# Fitting a nanobody to a DUF1036 protein

How does a binder cover oily side chains without stranding the polar groups beside them? That is the problem at this site on a DUF1036 domain-containing protein from an Alphaproteobacteria bacterium, where aromatic and aliphatic residues mingle with amides and charges. Every structure and binding outcome here is computed, not measured.

Target: MNRGFETQMRLAIAVALLTVLCASAARAELRVCNKTRNMVALAVGTFDGKDWSSRGWFYAAPKQCAVLIKGTLGSRYYYLHGVHLNVDGGWDGNRGFCVSTKNFAINGRTDCEARGYKRAGFFEIDTGEKESWTTNLSD

Starting nanobody: QVQLQESGGGLVQAGGSLRLSCAASGSDSSPLVLGWYRQAPGKQRELVAVIFADMIAYADSVKGRFTISRDNAKNTVYLQMDSLRPEDTAVYYCNAQLTVIDPSLYWGQGTQVTVSS

Computed backbone of the complex, before any changes:
């Protein structure tokens, strides 16, 4: 009798904990908000402790946000590259990553042209090791 | 180099409709981004509608009244403008961007749309 109750209570606690963890992870994200009046295309650079990578393109309409990473952020530093669509301008920096003309997920950040990619400058963002982060892009 | 040619502008009564066309030529592939902007006298050029990959975005002022579409076989983008208002009066410009990382923007010469009350 008590073993059945403890088993059901442990299963209920485990399901509740899994539900909370899934909900928390589903709500955690790296989000970029486009505060401009133009469309923005975005790319993200990451380092997971061993390997560099880059991923794009993510799109944000004027005054809207895009989610670049879903789930709890595992790194303190992320790297962003943004361009306006249909007009000149963007956001770059001094950290080089590979990008492509189409949507991409690229391992490594060297030898971009030799591998058929392009090189773009990314700027660093410091999340302070928070699980979730929002960066605003403005003119 | 990409060349853009707009057509379909003109004078129309409020509540009427127009369809703008923009043909793109001089590229081996369809542009990634095609869009419509407009500029009224004394105002900055503003986004009307843009189509990129398979996604579409509209300015809030035209949502539900304007529809952007493209025909990749003809390399042509369209703007169907319904329920036109006098405040839609402007020169309408087509533009194109071949890829996200190609900074070259190509603009058409514009077509006048005049909506009379």
């Amino acid at each position: 009798m008590n073993r059945g109750f403890e088993t059901q209570m442990r299963l209920a606690i485990a399901v509740a904990l899994l539900t909370v963890l899934c909900a928390s992870a589903a709500r955690a994200e790296l989000r970029v908000c486009n505060k401009t009046r133009n469309m923005v295309a975005l790319a993200v650079g990451t380092f997971d402790g061993k390997d560099w990578s880059s991923r794009g393109w993510f799109y944000a309409a004027p005054k809207q946000c895009a989610v670049l990473i879903k789930g709890t952020l595992g790194s303190r530093y992320y790297y962003l590259h943004g361009v306006h669509l249909n007009v000149d301008g963007g956001w770059d920096g001094n950290r080089g990553f590979c990008v492509s003309t189409k949507n991409f997920a690229i391992n490594g950040r060297t030898d971009c042209e030799a591998r058929g990619y392009k090189r773009a400058g990314f700027f660093e963002i410091d999340t302070g090791e928070k699980e979730s982060w929002t960066t605003n892009l403005s003119d | 180099q990409v060349q853009l040619q707009e057509s379909g502008g003109g004078l129309v009564q409020a509540g009427g409709s127009l369809r703008l066309s923009c043909a793109a030529s001089g590229s081996d592939s369809s542009p990634l981004v095609l869009g419509w902007y407009r500029q009224a006298p004394g105002k900055q050029r503003e986004l009307v509608a843009v189509i990129f990959a398979d996604m579409i975005a509209y300015a809030d002022s035209v949502k539900g009244r304007f529809t952007i579409s493209r025909d990749n076989a003809k390399n042509t983008v369209y703007l169907q403008m319904d329920s036109l208002r006098p405040e839609d009066t402007a020169v309408y410009y087509c533009n194109a961007q071949l890829t996200v990382i190609d900074p070259s923007l190509y603009w058409g010469q514009g077509t006048q749309v005049t909506v009379s009350s």

Numbering runs sequentially along each chain, not by an antibody scheme. Each variant is compared with its parent, the best design so far.

## L105N

The binder's CDR3 Leu105 rests against the target's Asn86. What happens to predicted binding with L105N?

Result: It is roughly unchanged, and the parent stays. Asn105 keeps the contact and adds a hydrogen bond to the Asn86 backbone, which may merely repay the cost of taking an amide out of water.

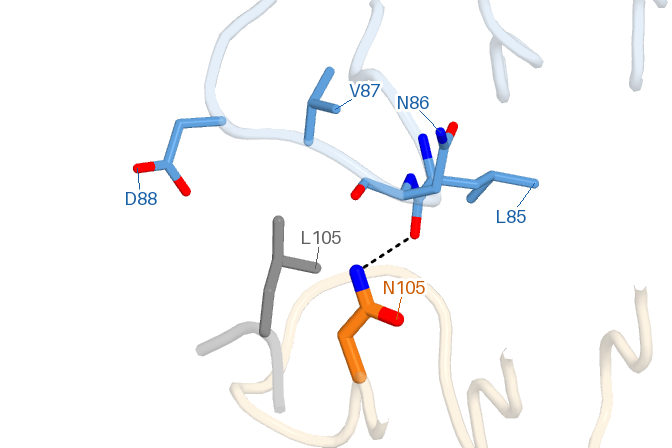
L105N near target Asn86, with the old side chain gray, the new one orange and target residues blue. Each close-up shows one of several predicted models, with close polar atoms joined by dashes; a bond that most other predictions lack is treated as absent in the text.

## V100I

CDR3 Val100 lies against the target's Ala41, Trp57 and Tyr59. What impact does V100I have?

Result: Predicted binding strength is essentially unaffected, so valine stays. Isoleucine touches target Trp57 and Val83, apparently trading one nonpolar fit for another.

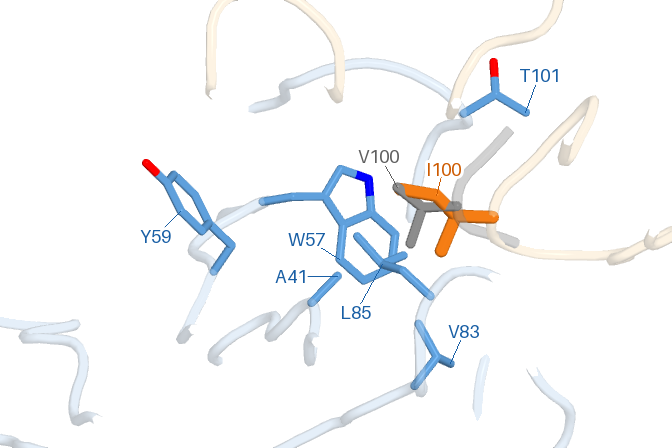
V100I among target Ala41, Trp57, Tyr59 and Val83.

## V33I, N95P and V100I

CDR1 Val33 grazes target Leu85 and Asn86, CDR3 Asn95 hydrogen-bonds to Asn86, and Val100 sits as before. Do V33I, N95P and V100I together impair binding?

Result: No, predicted binding improves greatly, and this becomes the parent. Ile33 has no lasting contact, Pro95 leans on target Asn86, and Ile100 meets Trp57, Tyr59 and Leu85. Binder Asp102 also pairs with target Lys118. Proline may stiffen CDR3, but the contacts hardly explain so large a gain. V100I did little alone, so the other mutations or the combination probably matter.

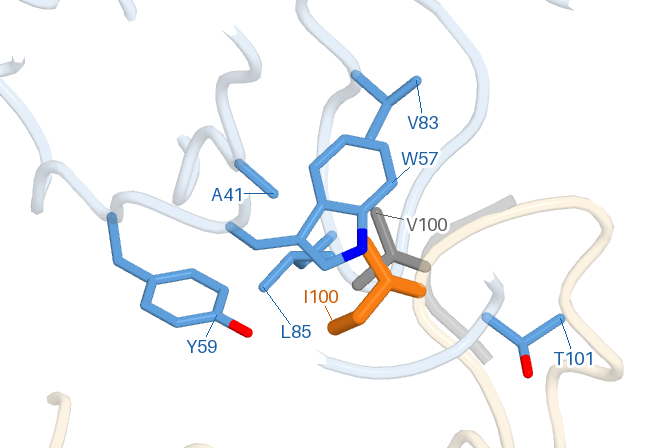
V100I with target Trp57, Tyr59 and Leu85.

## I100V and I101H

In CDR3, Ile100 covers target Trp57, Tyr59 and Leu85, while Ile101 covers Trp57, Val99 and Thr101. What verdict would you give I100V with I101H?

Result: Neutral; modelled binding is about level, and the parent stays. Val100 keeps the same partners. His101 holds target Trp57 and exchanges the others for His81, while the salt bridge to Lys118 disappears. Its ring may offer enough packing to compensate.

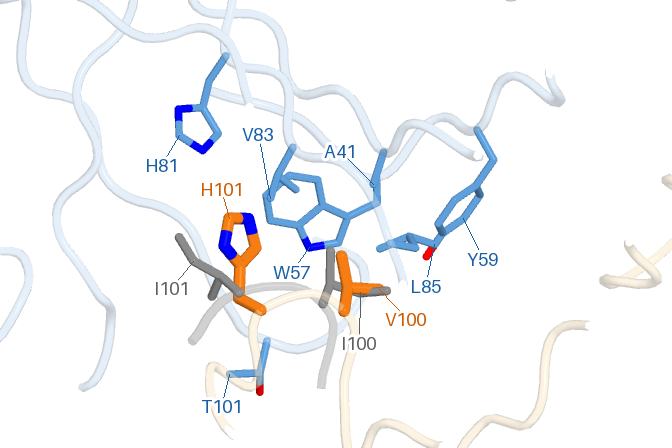
I100V and I101H near target Trp57, Tyr59 and His81.

## L32E, A57Y and Q97K

CDR1 Leu32 has no stable partner, and CDR2 Ala57 just brushes target Ala61. CDR3 Gln97 touches target Leu85 and hydrogen-bonds to Asn86. Does the L32E, A57Y, Q97K variant bind more tightly than the parent?

Result: Yes, it is predicted to, and all three carry forward. Glu32 forms a salt bridge with target Lys102, Tyr57 spreads over Met39, Ala61 and Pro62, and Lys97 hydrogen-bonds to the His84 backbone. Charge pairing and broader packing are both plausible causes, though no mutation is isolated.

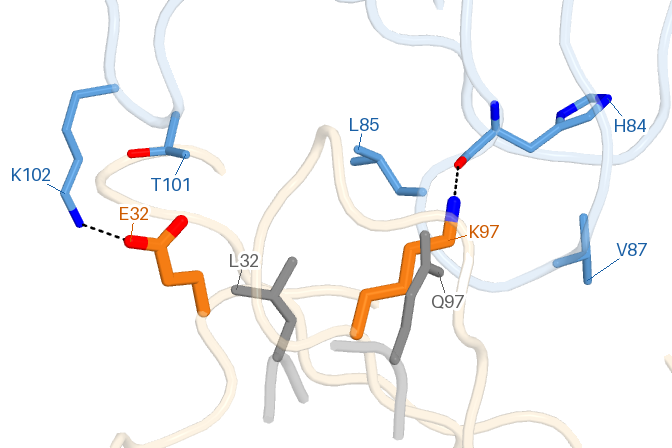
Q97K and L32E near target His84, Leu85 and Lys102, with the old binder laid onto the new pose.

## Y57W

The binder's Tyr57 spans target Met39, Ala61 and Pro62. Does binding survive Y57W intact?

Result: Yes, it is predicted to hold about steady, and tyrosine stays. Tryptophan reaches the same residues, suggesting that the smaller ring already covers the useful surface.

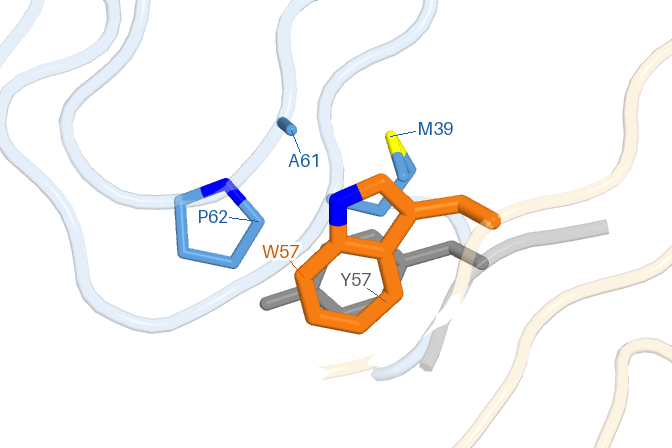
Y57W beside target Met39, Ala61 and Pro62.

## F52W, A96P and P103V

CDR2 Phe52 sits against target Tyr59 and Leu85. In CDR3, Ala96 skims target Asn86 and Pro103 skims Asp88. What happens with F52W, A96P and P103V?

Result: Predicted binding gets much weaker, and the variant is dropped. Trp52 adds contacts with target Ala41 and Trp57, Pro96 has no steady partner, and Val103 remains marginal. Binder Val50 loses target Met39 and Leu85, and Pro95 loses a backbone hydrogen bond to Asn86. The larger ring may crowd its neighbours, or moving the prolines may distort CDR3.

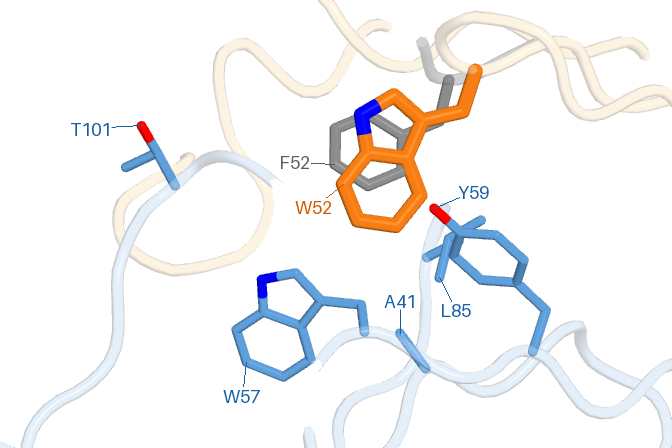
F52W among target Ala41, Trp57, Tyr59 and Leu85.

## L105V

Binder Leu105 now touches target Asn86 and Val87. What is the impact of L105V?

Result: Computed binding strength increases, and Val105 joins the parent. It retains both partners and adds target Asp88, while binder Ile33 and Lys97 gain contact with Asn86. A short, branched side chain probably lets this target loop settle closer.

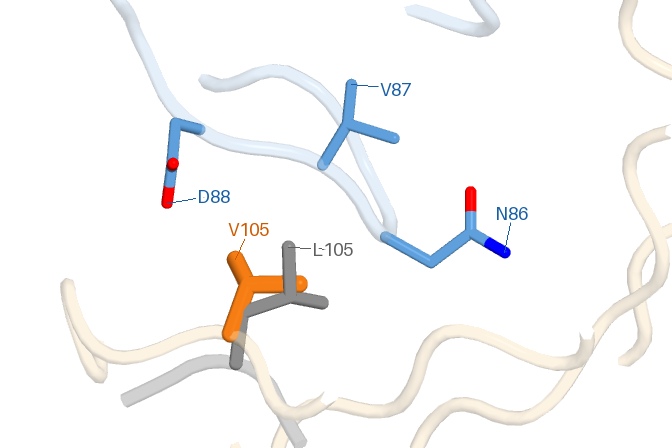
L105V against target Asn86, Val87 and Asp88.

## P95N and I101L

Binder Pro95 now only grazes target Asn86 and Val87, while Ile101 meets Trp57, Thr101 and Lys118. Do P95N and I101L impair binding?

Result: No, they improve predicted binding, and both are kept. The restored Asn95 hydrogen-bonds to the backbone and side chain of target Asn86, which binder Tyr37 now engages too. Leu101 adds target Val99. Either the polar network or the fuller packing could be responsible; proline is evidently dispensable in this parent.

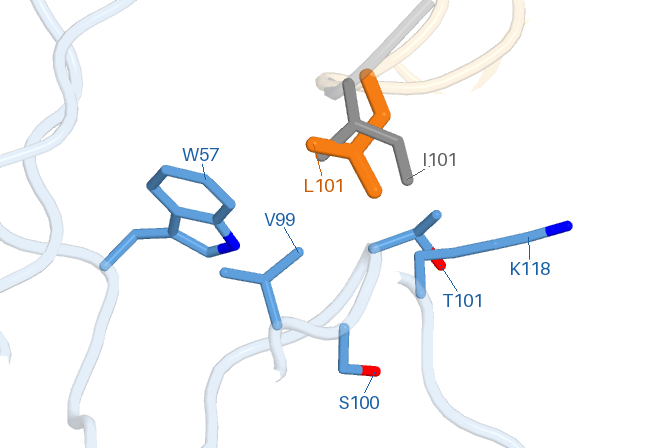
I101L among target Trp57, Val99, Thr101 and Lys118.

## I33A and V50P

Binder Ile33 contacts target Leu85, and CDR2 Val50 contacts Leu85 and Asn86. What verdict do I33A and V50P deserve?

Result: Neutral; predicted binding is nearly flat, so the parent stands. Ala33 still reaches target Leu85, while Pro50 shifts to Met39. Binder Tyr37 loses its hydrogen bond to Asn86, but Glu32 gains a salt bridge with target Lys118, so losses and gains may cancel.

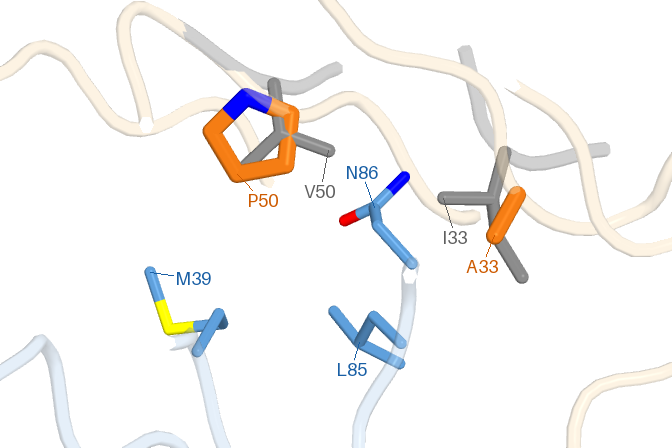
V50P and I33A near target Met39, Leu85 and Asn86.

## E32V, G35N and V50I

Binder Glu32 pairs with target Lys102, CDR1 Gly35 scarcely meets Asn86, and Val50 lies on Leu85 and Asn86. Does the E32V, G35N, V50I variant bind more tightly than the parent?

Result: No, it is predicted to bind far less tightly and is discarded. Val32 touches target Thr101, Asn35 hydrogen-bonds to the Leu85 backbone, and Ile50 adds Met39. However, the salt bridge is gone, the pose shifts, and framework Gln44 loses its hydrogen bond to target Arg37. Lost charge pairing or added bulk could be the cause.

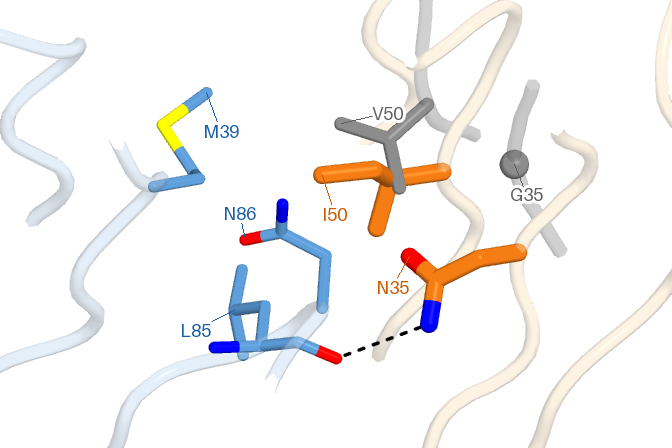
V50I and G35N beside target Met39, Leu85 and Asn86.

## F52D, L101P and V105M

Binder Phe52 covers target Tyr59 and Leu85; Leu101 covers Trp57, Val99, Thr101 and Lys118; Val105 lines Asn86 through Asp88. Does binding survive F52D, L101P and V105M intact?

Result: No, it weakens in the prediction, and the parent stays. Asp52 hydrogen-bonds to target Tyr59 but gives up the ring's packing. Pro101 keeps the same partners, and Met105 exchanges target Asp88 for Leu85. Placing a charge on a nonpolar patch is a likely cost, although the other mutations may contribute.

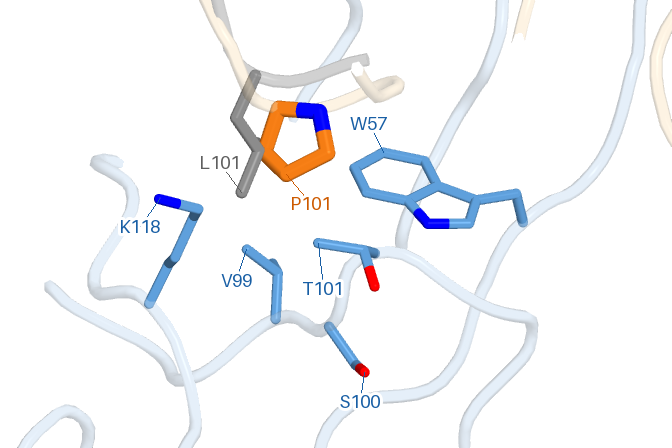
L101P near target Trp57, Val99, Thr101 and Lys118.

## Y57L

Binder Tyr57 still covers target Met39, Ala61 and Pro62. What happens with Y57L?

Result: Predicted binding gets weaker, so tyrosine remains. Leucine keeps target Met39 and Ala61 but misses Pro62. Since tryptophan matches tyrosine, this position seems to need a broad aromatic face, which stacks well on proline.

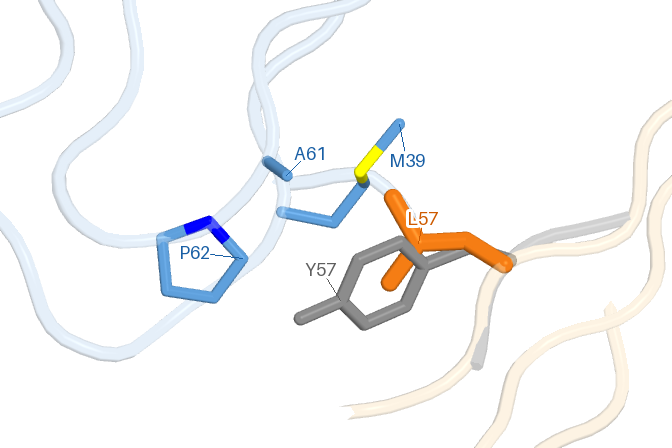
Y57L beside target Met39, Ala61 and Pro62.

## G35Y, M55R and P103S

Binder Gly35 and Pro103 lie at the fringes of target Asn86 and Asp88, respectively, and CDR2 Met55 rests on Tyr59. What impact do G35Y, M55R and P103S have?

Result: Expected binding strength decreases sharply, and none is kept. Tyr35 hydrogen-bonds to the target backbone at Leu85 and Asn86, Arg55 still meets Tyr59, and Ser103 stays peripheral. Binder Val50 loses both Leu85 and Asn86. Both variants that enlarge Gly35 fare badly, which suggests crowding, though each carries other mutations.

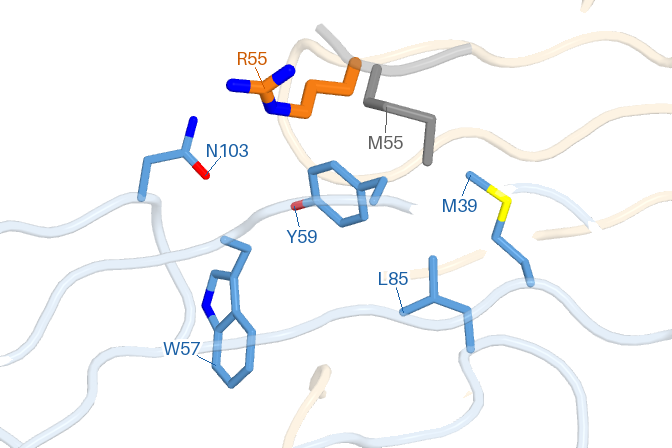
M55R near target Met39, Trp57 and Tyr59.

## L34M, T99D and P103T

CDR1 Leu34 makes no consistent contact, CDR3 Thr99 touches target Thr101, and Pro103 brushes Asp88. Do L34M, T99D and P103T impair binding?

Result: No, predicted binding is left about intact, and the parent stays. Each replacement contacts the target much as its predecessor does, suggesting that these positions are tolerant.

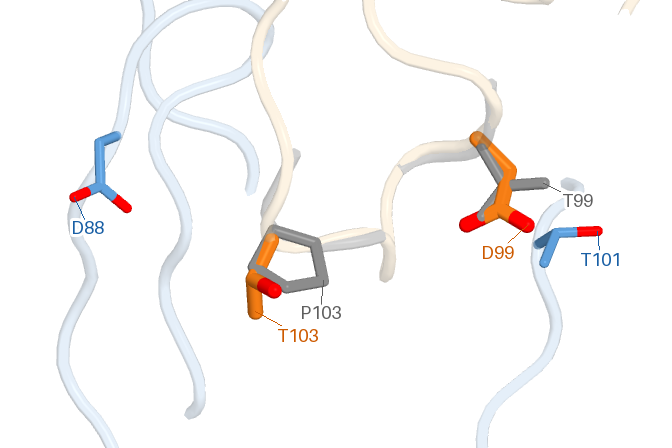
T99D and P103T near target Thr101 and Asp88.

## What this target wants

The best design is the parent established by P95N and I101L, predicted to bind far better than the start. It carries L32E, V33I, A57Y, Q97K, V100I, I101L and L105V, with the original Asn95 restored.

Best design: QVQLQESGGGLVQAGGSLRLSCAASGSDSSPEILGWYRQAPGKQRELVAVIFADMIYYADSVKGRFTISRDNAKNTVYLQMDSLRPEDTAVYYCNAKLTILDPSVYWGQGTQVTVSS

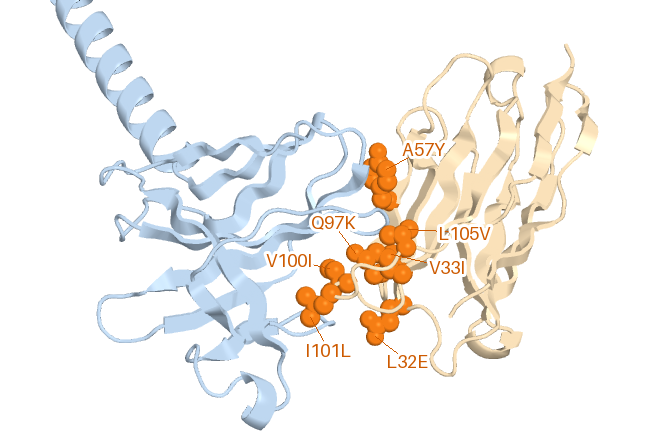
The whole final complex, with the target pale blue, the binder pale orange and side chains that differ from the start as orange spheres.

The predictions favor close packing around the target's Leu85–Asp88 loop. Binder Asn95 and Tyr37 hydrogen-bond to its Asn86, Lys97 bonds to the nearby His84 backbone, and a compact valine at 105 outperforms leucine.

On the nonpolar surface, they favor an aromatic ring at binder position 57 over target Met39, Ala61 and Pro62, with Phe52 retained against Tyr59 and Leu85. Aliphatic residues at binder positions 100 and 101 suit the patch around target Trp57, and Glu32 complements target Lys102.

They disfavor leucine at binder position 57. With less certainty, because these mutations come in groups, they also argue against enlarging Gly35, replacing Phe52 with tryptophan or aspartate, and removing the charge at 32. An extra hydrogen bond does not guarantee better predicted binding, especially when neighbouring contacts are lost.